Q: The target is the pyocin activator protein PrtN from Endozoicomonas: MLYGKYKKPVINLSECCEEVLGLCYKNAREAARRCELPFPVVRTRNTRHAPYLVHIRDLARYLDSTFEDARKDFDKL

The starting binder is a nanobody, numbered sequentially along its chain: EVQLQASGGGFVQPGGSLRLSCAASGATFGLRVMGWFRQAPGKEREFVSAILVVGGSYHYYADSVKGRFTISRDNSKNTVYLQMNSLRAEDTATYYCAWLQIGYGGSREVYWGQGTQVTVSS

Folding the sequences together gives this model.
């Protein structure tokens, strides 16, 4: 389970972007640059080539909230 | 646009089993909630089961089918399955699959398949 990896607190955005956002990393990185992602990301350096990193805690919070909302929407279809 | 094809319905005796499939074609994206609804003649459509596709699988069921039905997905295909065991007469209905796609901007798109008939009778 993605959320069971809390002991490894940080991953690259490239590791989750397709599954979670439906975006290739190029597009996910551009959304991150514009502060348009639905969860926080960080960089260790503010350069064009620095990877965007995601805390598993923040990703898990986003997914849990999104699933709760989607469940409510889906059940009422 | 996503198109859904539901299949696997049929005629079965009480206590029997059927497996429904819902295959998607077309552009899919982001997080997806995929699942099944059913509607018996003269009744309102009701939720049966759903699976949220992210990382592993997270799934849930209507109380009336818990322990008898199992939802699953095939990672190599855009396909969701509903294994229906211990079928009862009250499970007789048209079963519809539905997909909810969620984009990174919060966009939500819902798609419905054509129904597949499940008839449970002696």
């Amino acid at each position: 389970m993605l959320y069971g990896k809390y002991k490894k607190p940080v991953i690259n955005l490239s590791e989750c972007c397709e599954e979670v956002l439906g975006l290739c990393y190029k597009n996910a990185r551009e959304a991150a640059r514009r502060c348009e992602l639905p969860f926080p990301v960080v960089r260790t350096r503010n350069t064009r080539h620095a990877p965007y990193l995601v805390h598993i805690r923040d990703l898990a919070r986003y997914l849990d909230s999104t699933f709760e909302d989607a469940r409510k929407d889906f059940d009422k279809l | 646009e996503v198109q859904l094809q539901a299949s696997g319905g049929g005629f079965v005796q009480p206590g029997g089993s059927l497996r429904l499939s819902c295959a998607a074609s077309g552009a899919t994206f982001g997080l997806r909630v995929m699942g099944w609804f059913r509607q018996a003649p003269g009744k309102e459509r009701e939720f049966v089961s759903a699976i949220l596709v992210v990382g592993g699988s997270y799934h849930y069921y209507a109380d009336s089918v818990k322990g008898r039905f199992t939802i699953s997905r095939d990672n190599s295909k855009n396909t969701v399955y509903l294994q229906m065991n211990s079928l009862r007469a009250e499970d007789t209905a048209t079963y519809y699959c539905a997909w909810l796609q969620i984009g990174y901007g919060g966009s939500r798109e819902v798609y419905w398949g054509q129904g597949t008939q499940v008839t449970v009778s002696s």

A: Every structure and binding outcome here is a computed prediction, not a measurement.

Q: Does p.Val33Ser leave the nanobody's binding intact?

A: No, it is predicted to impair binding severely. Val33 in CDR1 rests against the target's Phe74, while the serine candidate has no reliable bound structure. A small polar side chain probably makes a poor partner for that aromatic ring. The starting design remains the incumbent.

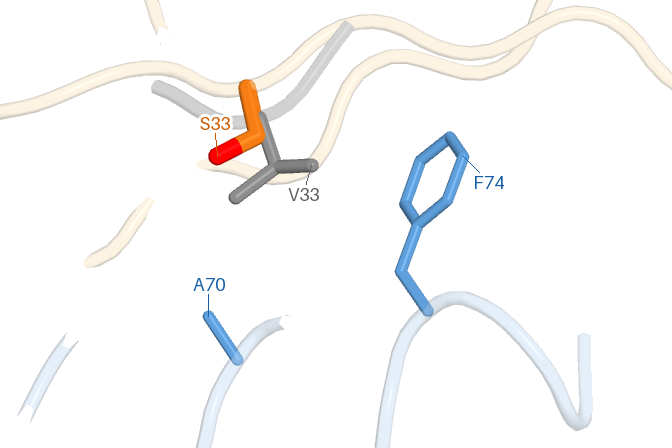
The p.Val33Ser candidate overlaid on the earlier pose near target Ala70 and Phe74, with the old side chain gray, the new one orange and target residues blue. These views use one predicted model apiece and draw its polar contacts as dashes; the text counts only contacts that most of the models share.

Q: Would p.Gly35Arg hurt the binder's grip on the target?

A: Yes, the predicted grip is far weaker. Gly35 in CDR1 only grazes the target's Phe74, and with arginine the binding position becomes uncertain. A long, charged side chain plausibly crowds the space that ring needs.

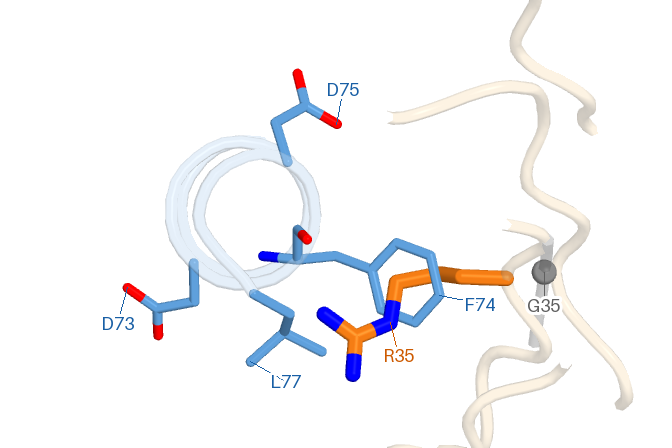
The p.Gly35Arg candidate overlaid on the earlier pose near target Asp73, Phe74, Asp75 and Leu77.

Q: Do p.Leu31Gly, p.Tyr58Thr, p.Ile102Tyr and p.Tyr104Ile together make this a weaker binder?

A: Yes, weaker by prediction. In the incumbent, Leu31 meets target Val20, Leu63 and Thr66, and Tyr58 in CDR2 meets target Phe67. In CDR3, Ile102 skims target Thr66 and Ala70, while Tyr104 covers target Leu21 and Leu23. The candidate cannot be placed dependably. Shrinking three contacting side chains may cost hydrophobic packing, but no mutation can be singled out.

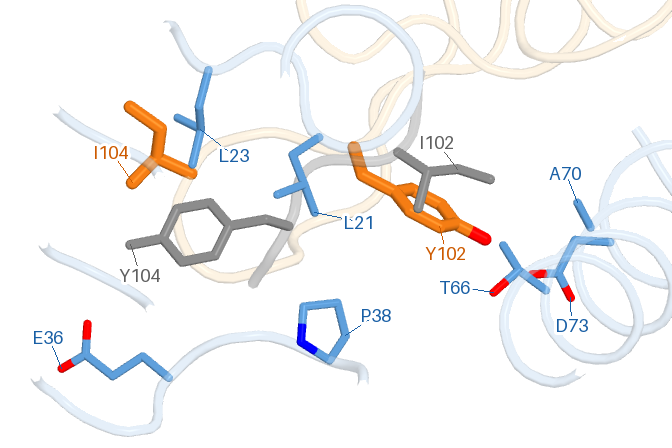
The p.Tyr104Ile and p.Ile102Tyr mutations overlaid on the earlier pose near target Leu21, Leu23, Thr66 and Ala70.

Q: For p.Phe29Pro, p.Gly35Arg, p.Tyr58Gly and p.Leu100Tyr combined, which way does binding move?

A: Sharply downward in the prediction. Phe29 in CDR1 originally brushes target Gly22, Tyr58 meets target Phe67, and Leu100 in CDR3 lies against target Ala70 and Phe74. No credible complex emerges. Arginine at 35 is already damaging alone, so this says little about the other mutations.

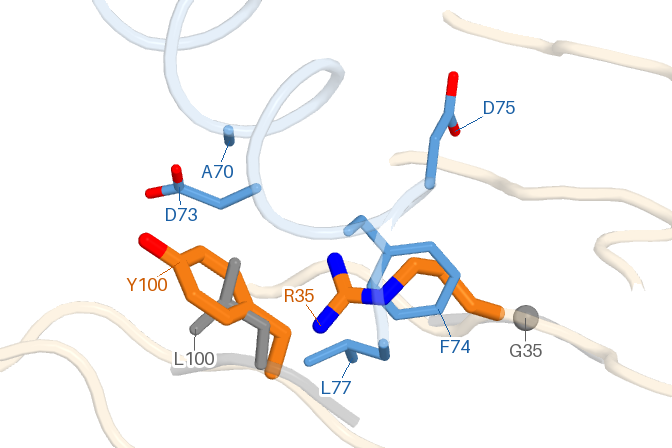
The p.Leu100Tyr and p.Gly35Arg mutations overlaid on the earlier pose near target Ala70, Asp73, Phe74 and Leu77.

Q: Does p.Leu100Phe leave binding intact?

A: No, a large loss is predicted. Leucine fits against the target's helix at Ala70 and Phe74, whereas the phenylalanine candidate finds no convincing orientation. Both residues are hydrophobic, so the likely problem is the ring's size and rigid shape. That would also fit the candidate with tyrosine here.

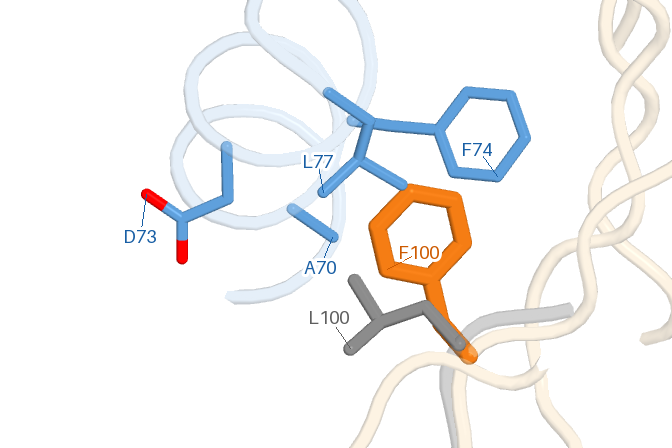
The p.Leu100Phe candidate overlaid on the earlier pose near target Ala70, Asp73, Phe74 and Leu77.

Q: Would p.Phe29Ser hurt the binder's grip?

A: No, it is expected to improve it, and this candidate becomes the incumbent. Phenylalanine only brushes target Gly22, and serine lightly touches target Glu18 and Gly22. Around target Phe67, the binder's Leu31, Val33 and Val54 gain contact while Tyr58 and Tyr60 lose it. Removing a bulky peripheral ring may let CDR1 settle differently.

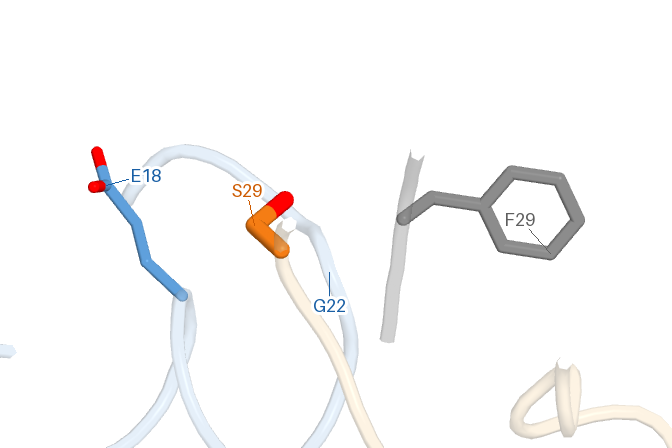
The p.Phe29Ser mutation beside target Glu18 and Gly22.

Q: Does p.Arg32Tyr make this a weaker binder?

A: No, a stronger one by prediction, so it is carried forward. Either side chain at this CDR1 position has only marginal contact with target Phe67, and the binder's Arg108 loses its contact with target Ala70. The contacts do not explain the gain.

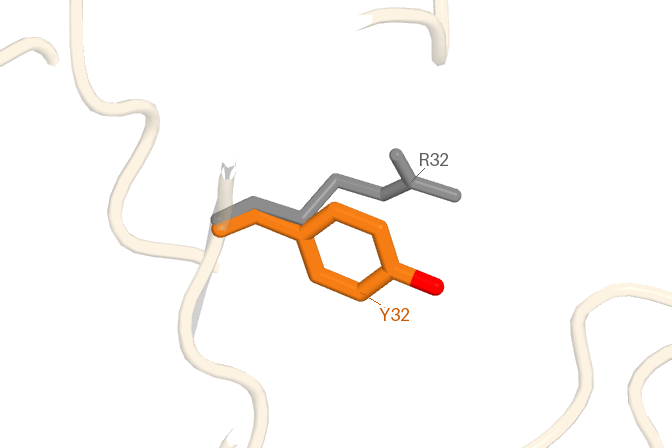
The p.Arg32Tyr mutation, with no target residue close enough to be drawn.

Q: For p.Leu31Phe, what is the direction of any change in binding?

A: Downward: predicted binding deteriorates, and leucine stays. Leu31 touches target Val20, Leu63 and Phe67. Phenylalanine gives up Val20 and adds Thr66 and Ala70, but the binder's Leu100 loses target Ala70 and its Ile102 loses target Thr66. The ring seems to displace its neighbours from the helix, so touching more residues need not mean fitting better.

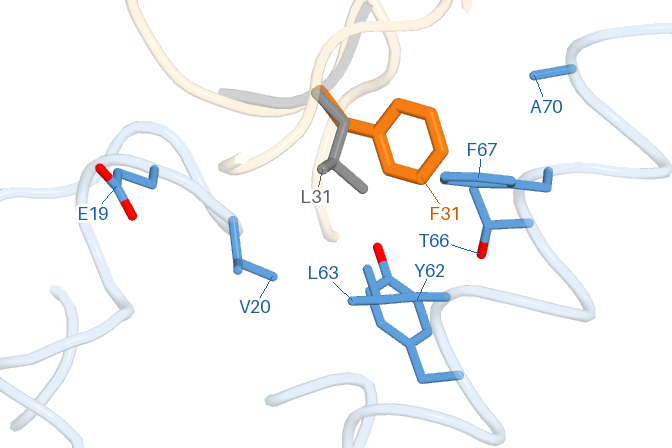
The p.Leu31Phe mutation among target Val20, Leu63, Thr66, Phe67 and Ala70.

Q: Does p.Val54Lys leave binding intact?

A: Yes, essentially untouched in the prediction, so the incumbent stays. Val54 in CDR2 contacts target Glu19, Leu63 and Phe67. Lysine keeps Glu19 and Phe67, perhaps through its hydrocarbon stem, but loses Leu63. Despite the opposite charges, no salt bridge to Glu19 appears.

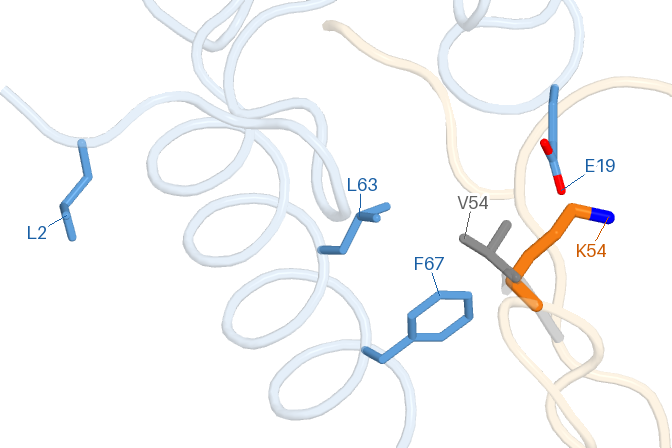
The p.Val54Lys mutation near target Glu19, Leu63 and Phe67.

Q: Would p.Leu52Met with p.Ser57Gly hurt the binder's grip?

A: No, the predicted grip improves, and both CDR2 mutations enter the incumbent. Leu52 touches target Phe67, while the longer, flexible methionine also reaches target Leu63. Position 57 has no stable contact either way, but neighbouring Tyr58 gains contact with target Leu63 and a hydrogen bond to target Asp64. Methionine's reach, glycine's backbone freedom or both could be responsible.

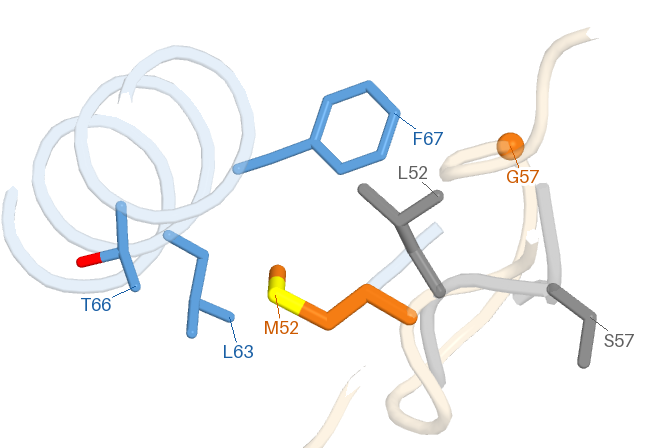
The p.Leu52Met and p.Ser57Gly mutations, shown with target Leu63, Thr66 and Phe67.

Q: Does p.Val110Leu make this a weaker binder?

A: No, predicted binding is about the same, and the incumbent stands. Both side chains at this CDR3 position lie against target Leu77, which apparently accepts either aliphatic partner. Elsewhere, the binder's Val33 gains contact with target Phe67 and Ala70 while its Ala98 loses target Phe74.

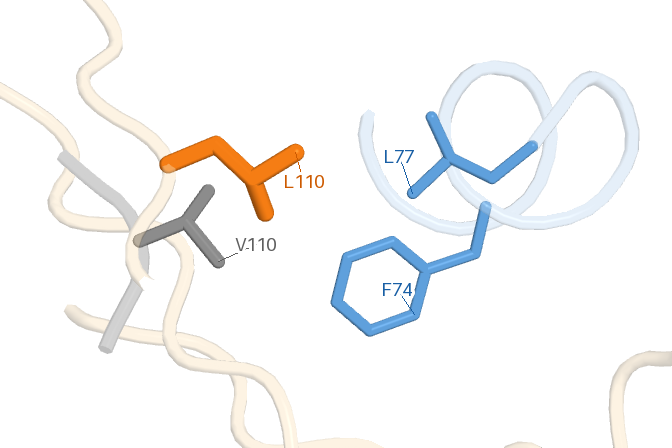
The p.Val110Leu mutation beside target Phe74 and Leu77.

Q: For p.Met34Val with p.Val110Leu, which way does binding move?

A: Neither way appreciably, by prediction, so neither mutation is kept. Methionine and valine at CDR1 position 34 both just skim target Phe74, and Leu110 again meets target Leu77. The framework's Tyr60 loses its hydrogen bond to target Asp75, suggesting that bond is dispensable or compensated for.

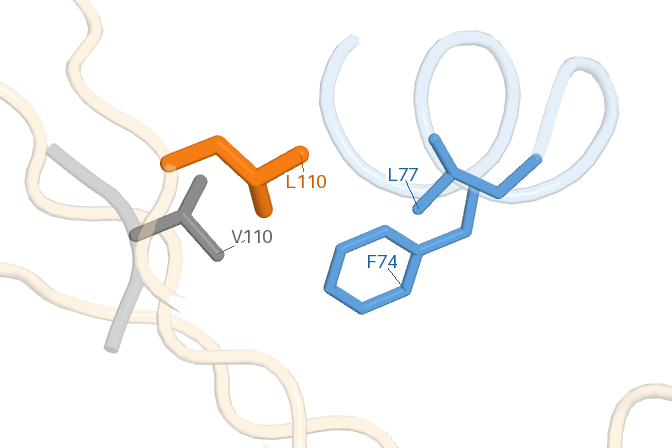
The p.Val110Leu mutation in the paired candidate, beside target Phe74 and Leu77.

Q: Do p.Val53Ser, p.Gly105Thr, p.Arg108Lys and p.Val110Leu together leave binding intact?

A: Yes, and they are predicted to improve it, making this the incumbent. In CDR3, Arg108 forms a salt bridge with target Asp73, whereas lysine bridges both Asp69 and Asp73. Leu110 retains target Leu77. Ser53 in CDR2 gives up valine's faint contact with target Glu19, and CDR3 position 105 has no lasting contact before or after. The added salt bridge is a tempting explanation, but this candidate cannot assign credit.

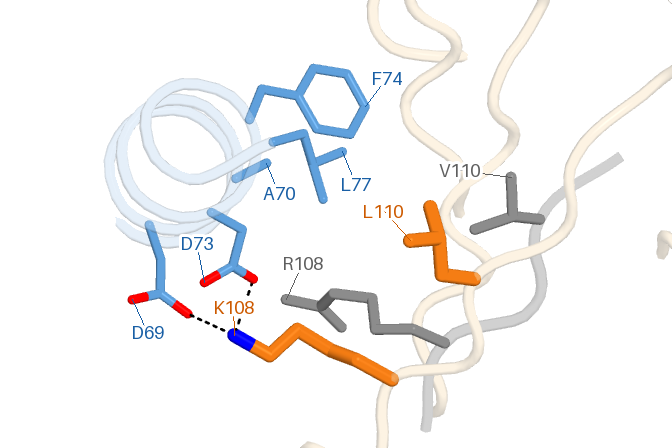
The p.Arg108Lys and p.Val110Leu mutations near target Asp69, Asp73, Phe74 and Leu77.

Q: Would p.Leu31Pro, p.Gly57Leu, p.Ile102Thr and p.Leu110Tyr together hurt the binder's grip?

A: Yes, they are expected to weaken it, and none is kept. Leu31 lies against target Tyr62, Leu63 and Thr66, but proline reaches only Val20. Leu57 loses glycine's faint contact with target Met1, Thr102 keeps target Thr66 and adds Ala70, and Tyr110 retains target Leu77. The binder's Val33 and Leu100 both lose target Ala70. Poorer packing along the helix is a plausible cause, though no mutation is isolated.

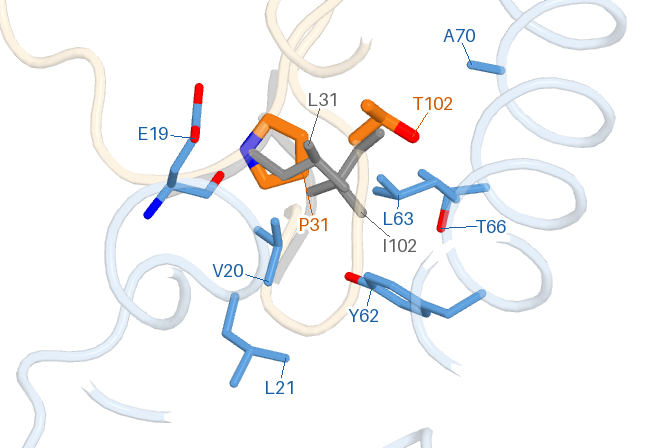
The p.Leu31Pro and p.Ile102Thr mutations near target Val20, Tyr62, Leu63, Thr66 and Ala70.

Q: Does p.Tyr58Phe make this a weaker binder?

A: No, predicted binding is essentially unchanged, and tyrosine stays. Phenylalanine preserves the contacts with target Leu63, Asp64 and Phe67 but lacks the hydrogen bond to Asp64. The ring therefore seems to matter more than its hydroxyl.

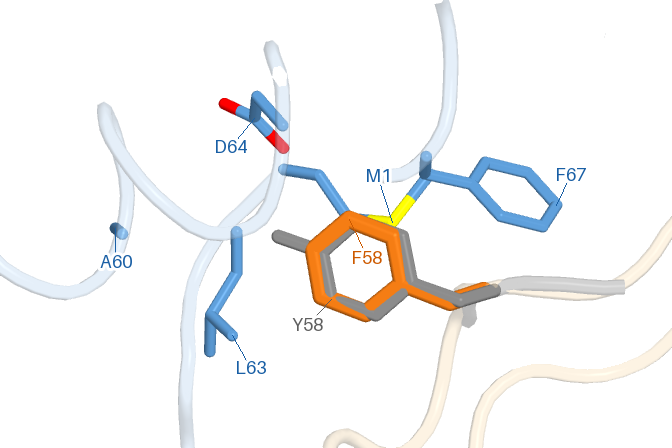
The p.Tyr58Phe mutation beside target Leu63, Asp64 and Phe67.

Q: For p.Gly30Arg, what is the direction of any change in binding?

A: Downward in the prediction, so glycine remains. Gly30 in CDR1 grazes target Glu18, Glu19, Leu21 and Gly22. Arginine drops Leu21 and forms no salt bridge with either glutamate, while the binder's Leu31 loses target Leu63. Glycine's small size or flexibility may help seat its neighbour.

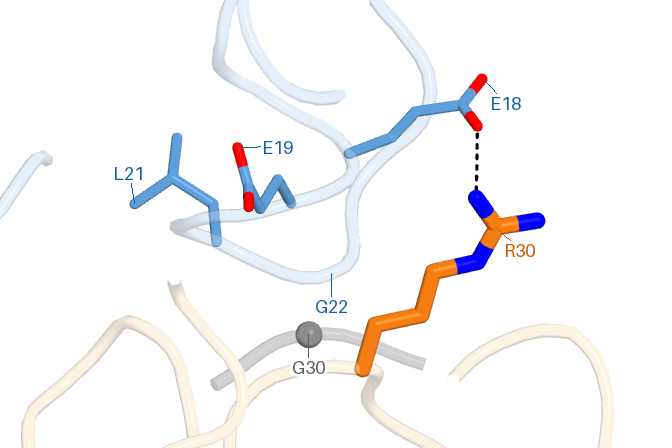
The p.Gly30Arg mutation near target Glu18, Glu19, Leu21 and Gly22.

Q: Does p.Lys108Arg leave binding intact?

A: Yes, predicted binding barely moves, and the incumbent keeps lysine. Arginine now bridges target Asp69 and Asp73 just as lysine does, so either positive side chain appears suitable. Lysine itself is thus unlikely to explain the earlier gain, which may come from Ser53, Thr105 or the combination.

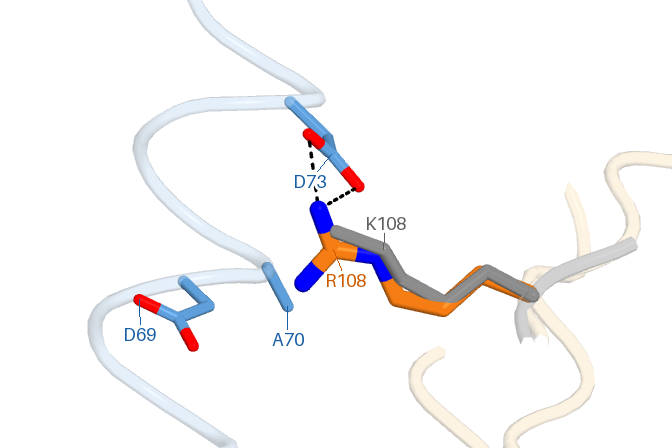
The p.Lys108Arg mutation near target Asp69, Ala70 and Asp73.

Q: Would p.Tyr104Phe hurt the binder's grip?

A: No, binding is expected to hold steady, and the incumbent stays. Tyr104 covers target Leu21, Leu23, Glu36 and Pro38, and phenylalanine loses only Glu36. The binder's Gly30 also gains a backbone hydrogen bond with target Glu18. This mostly hydrophobic patch seems content with either ring.

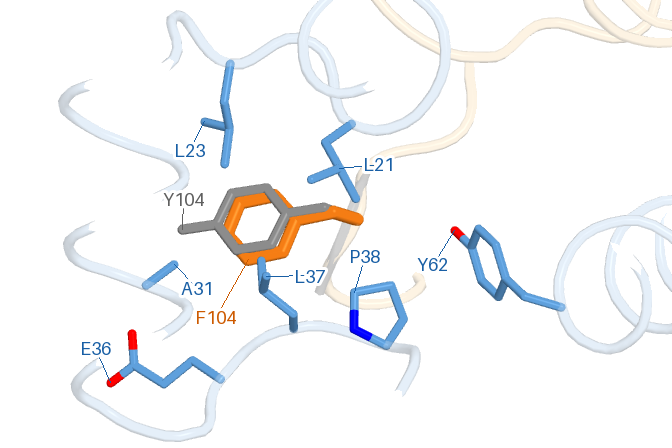
The p.Tyr104Phe mutation among target Leu21, Leu23, Glu36 and Pro38.

Q: Which design comes out best overall?

A: The one carrying p.Phe29Ser, p.Arg32Tyr, p.Leu52Met, p.Val53Ser, p.Ser57Gly, p.Gly105Thr, p.Arg108Lys and p.Val110Leu. It is predicted to bind far better than the start, with a confidently modelled interface.

Its sequence is: EVQLQASGGGFVQPGGSLRLSCAASGATSGLYVMGWFRQAPGKEREFVSAIMSVGGGYHYYADSVKGRFTISRDNSKNTVYLQMNSLRAEDTATYYCAWLQIGYTGSKELYWGQGTQVTVSS

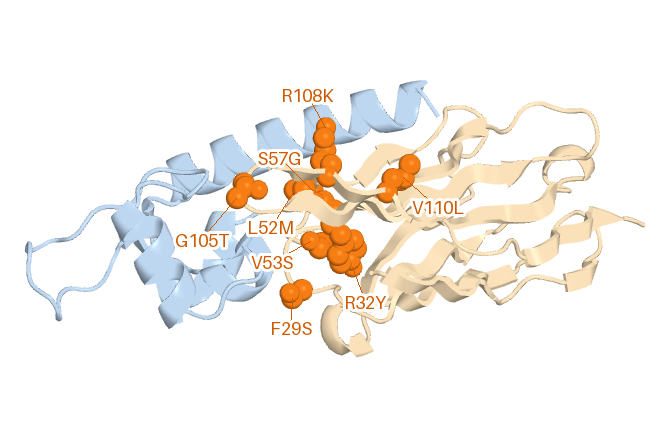
The whole final complex, with the target pale blue, the binder pale orange and side chains that differ from the start as orange spheres.

Q: What does this target want from a binder?

A: The predictions favor closely fitted hydrophobic cover along the target's helix from Tyr62 to Phe74. Around target Ala70 and Phe74, they favor the binder's aliphatic Val33 and Leu100, with Gly35 leaving room. Around target Leu63 and Phe67, they favor Leu31, Met52 alongside Gly57, and an aromatic ring at 58.

At the edges, the modelled interface pairs a ring at binder position 104 with target Leu21, Leu23 and Pro38, and lysine or arginine at 108 with target Asp69 and Asp73. Valine or leucine at 110 joins the framework's Phe37 and Trp112 around target Leu77. Ser29 and Tyr32 are also favored, despite little direct contact.

The predictions disfavor serine at binder position 33, phenylalanine at 31 or 100, and arginine in place of glycine at 30 or 35. Added bulk or charge appears useful only where the target has room and a well-placed partner for it.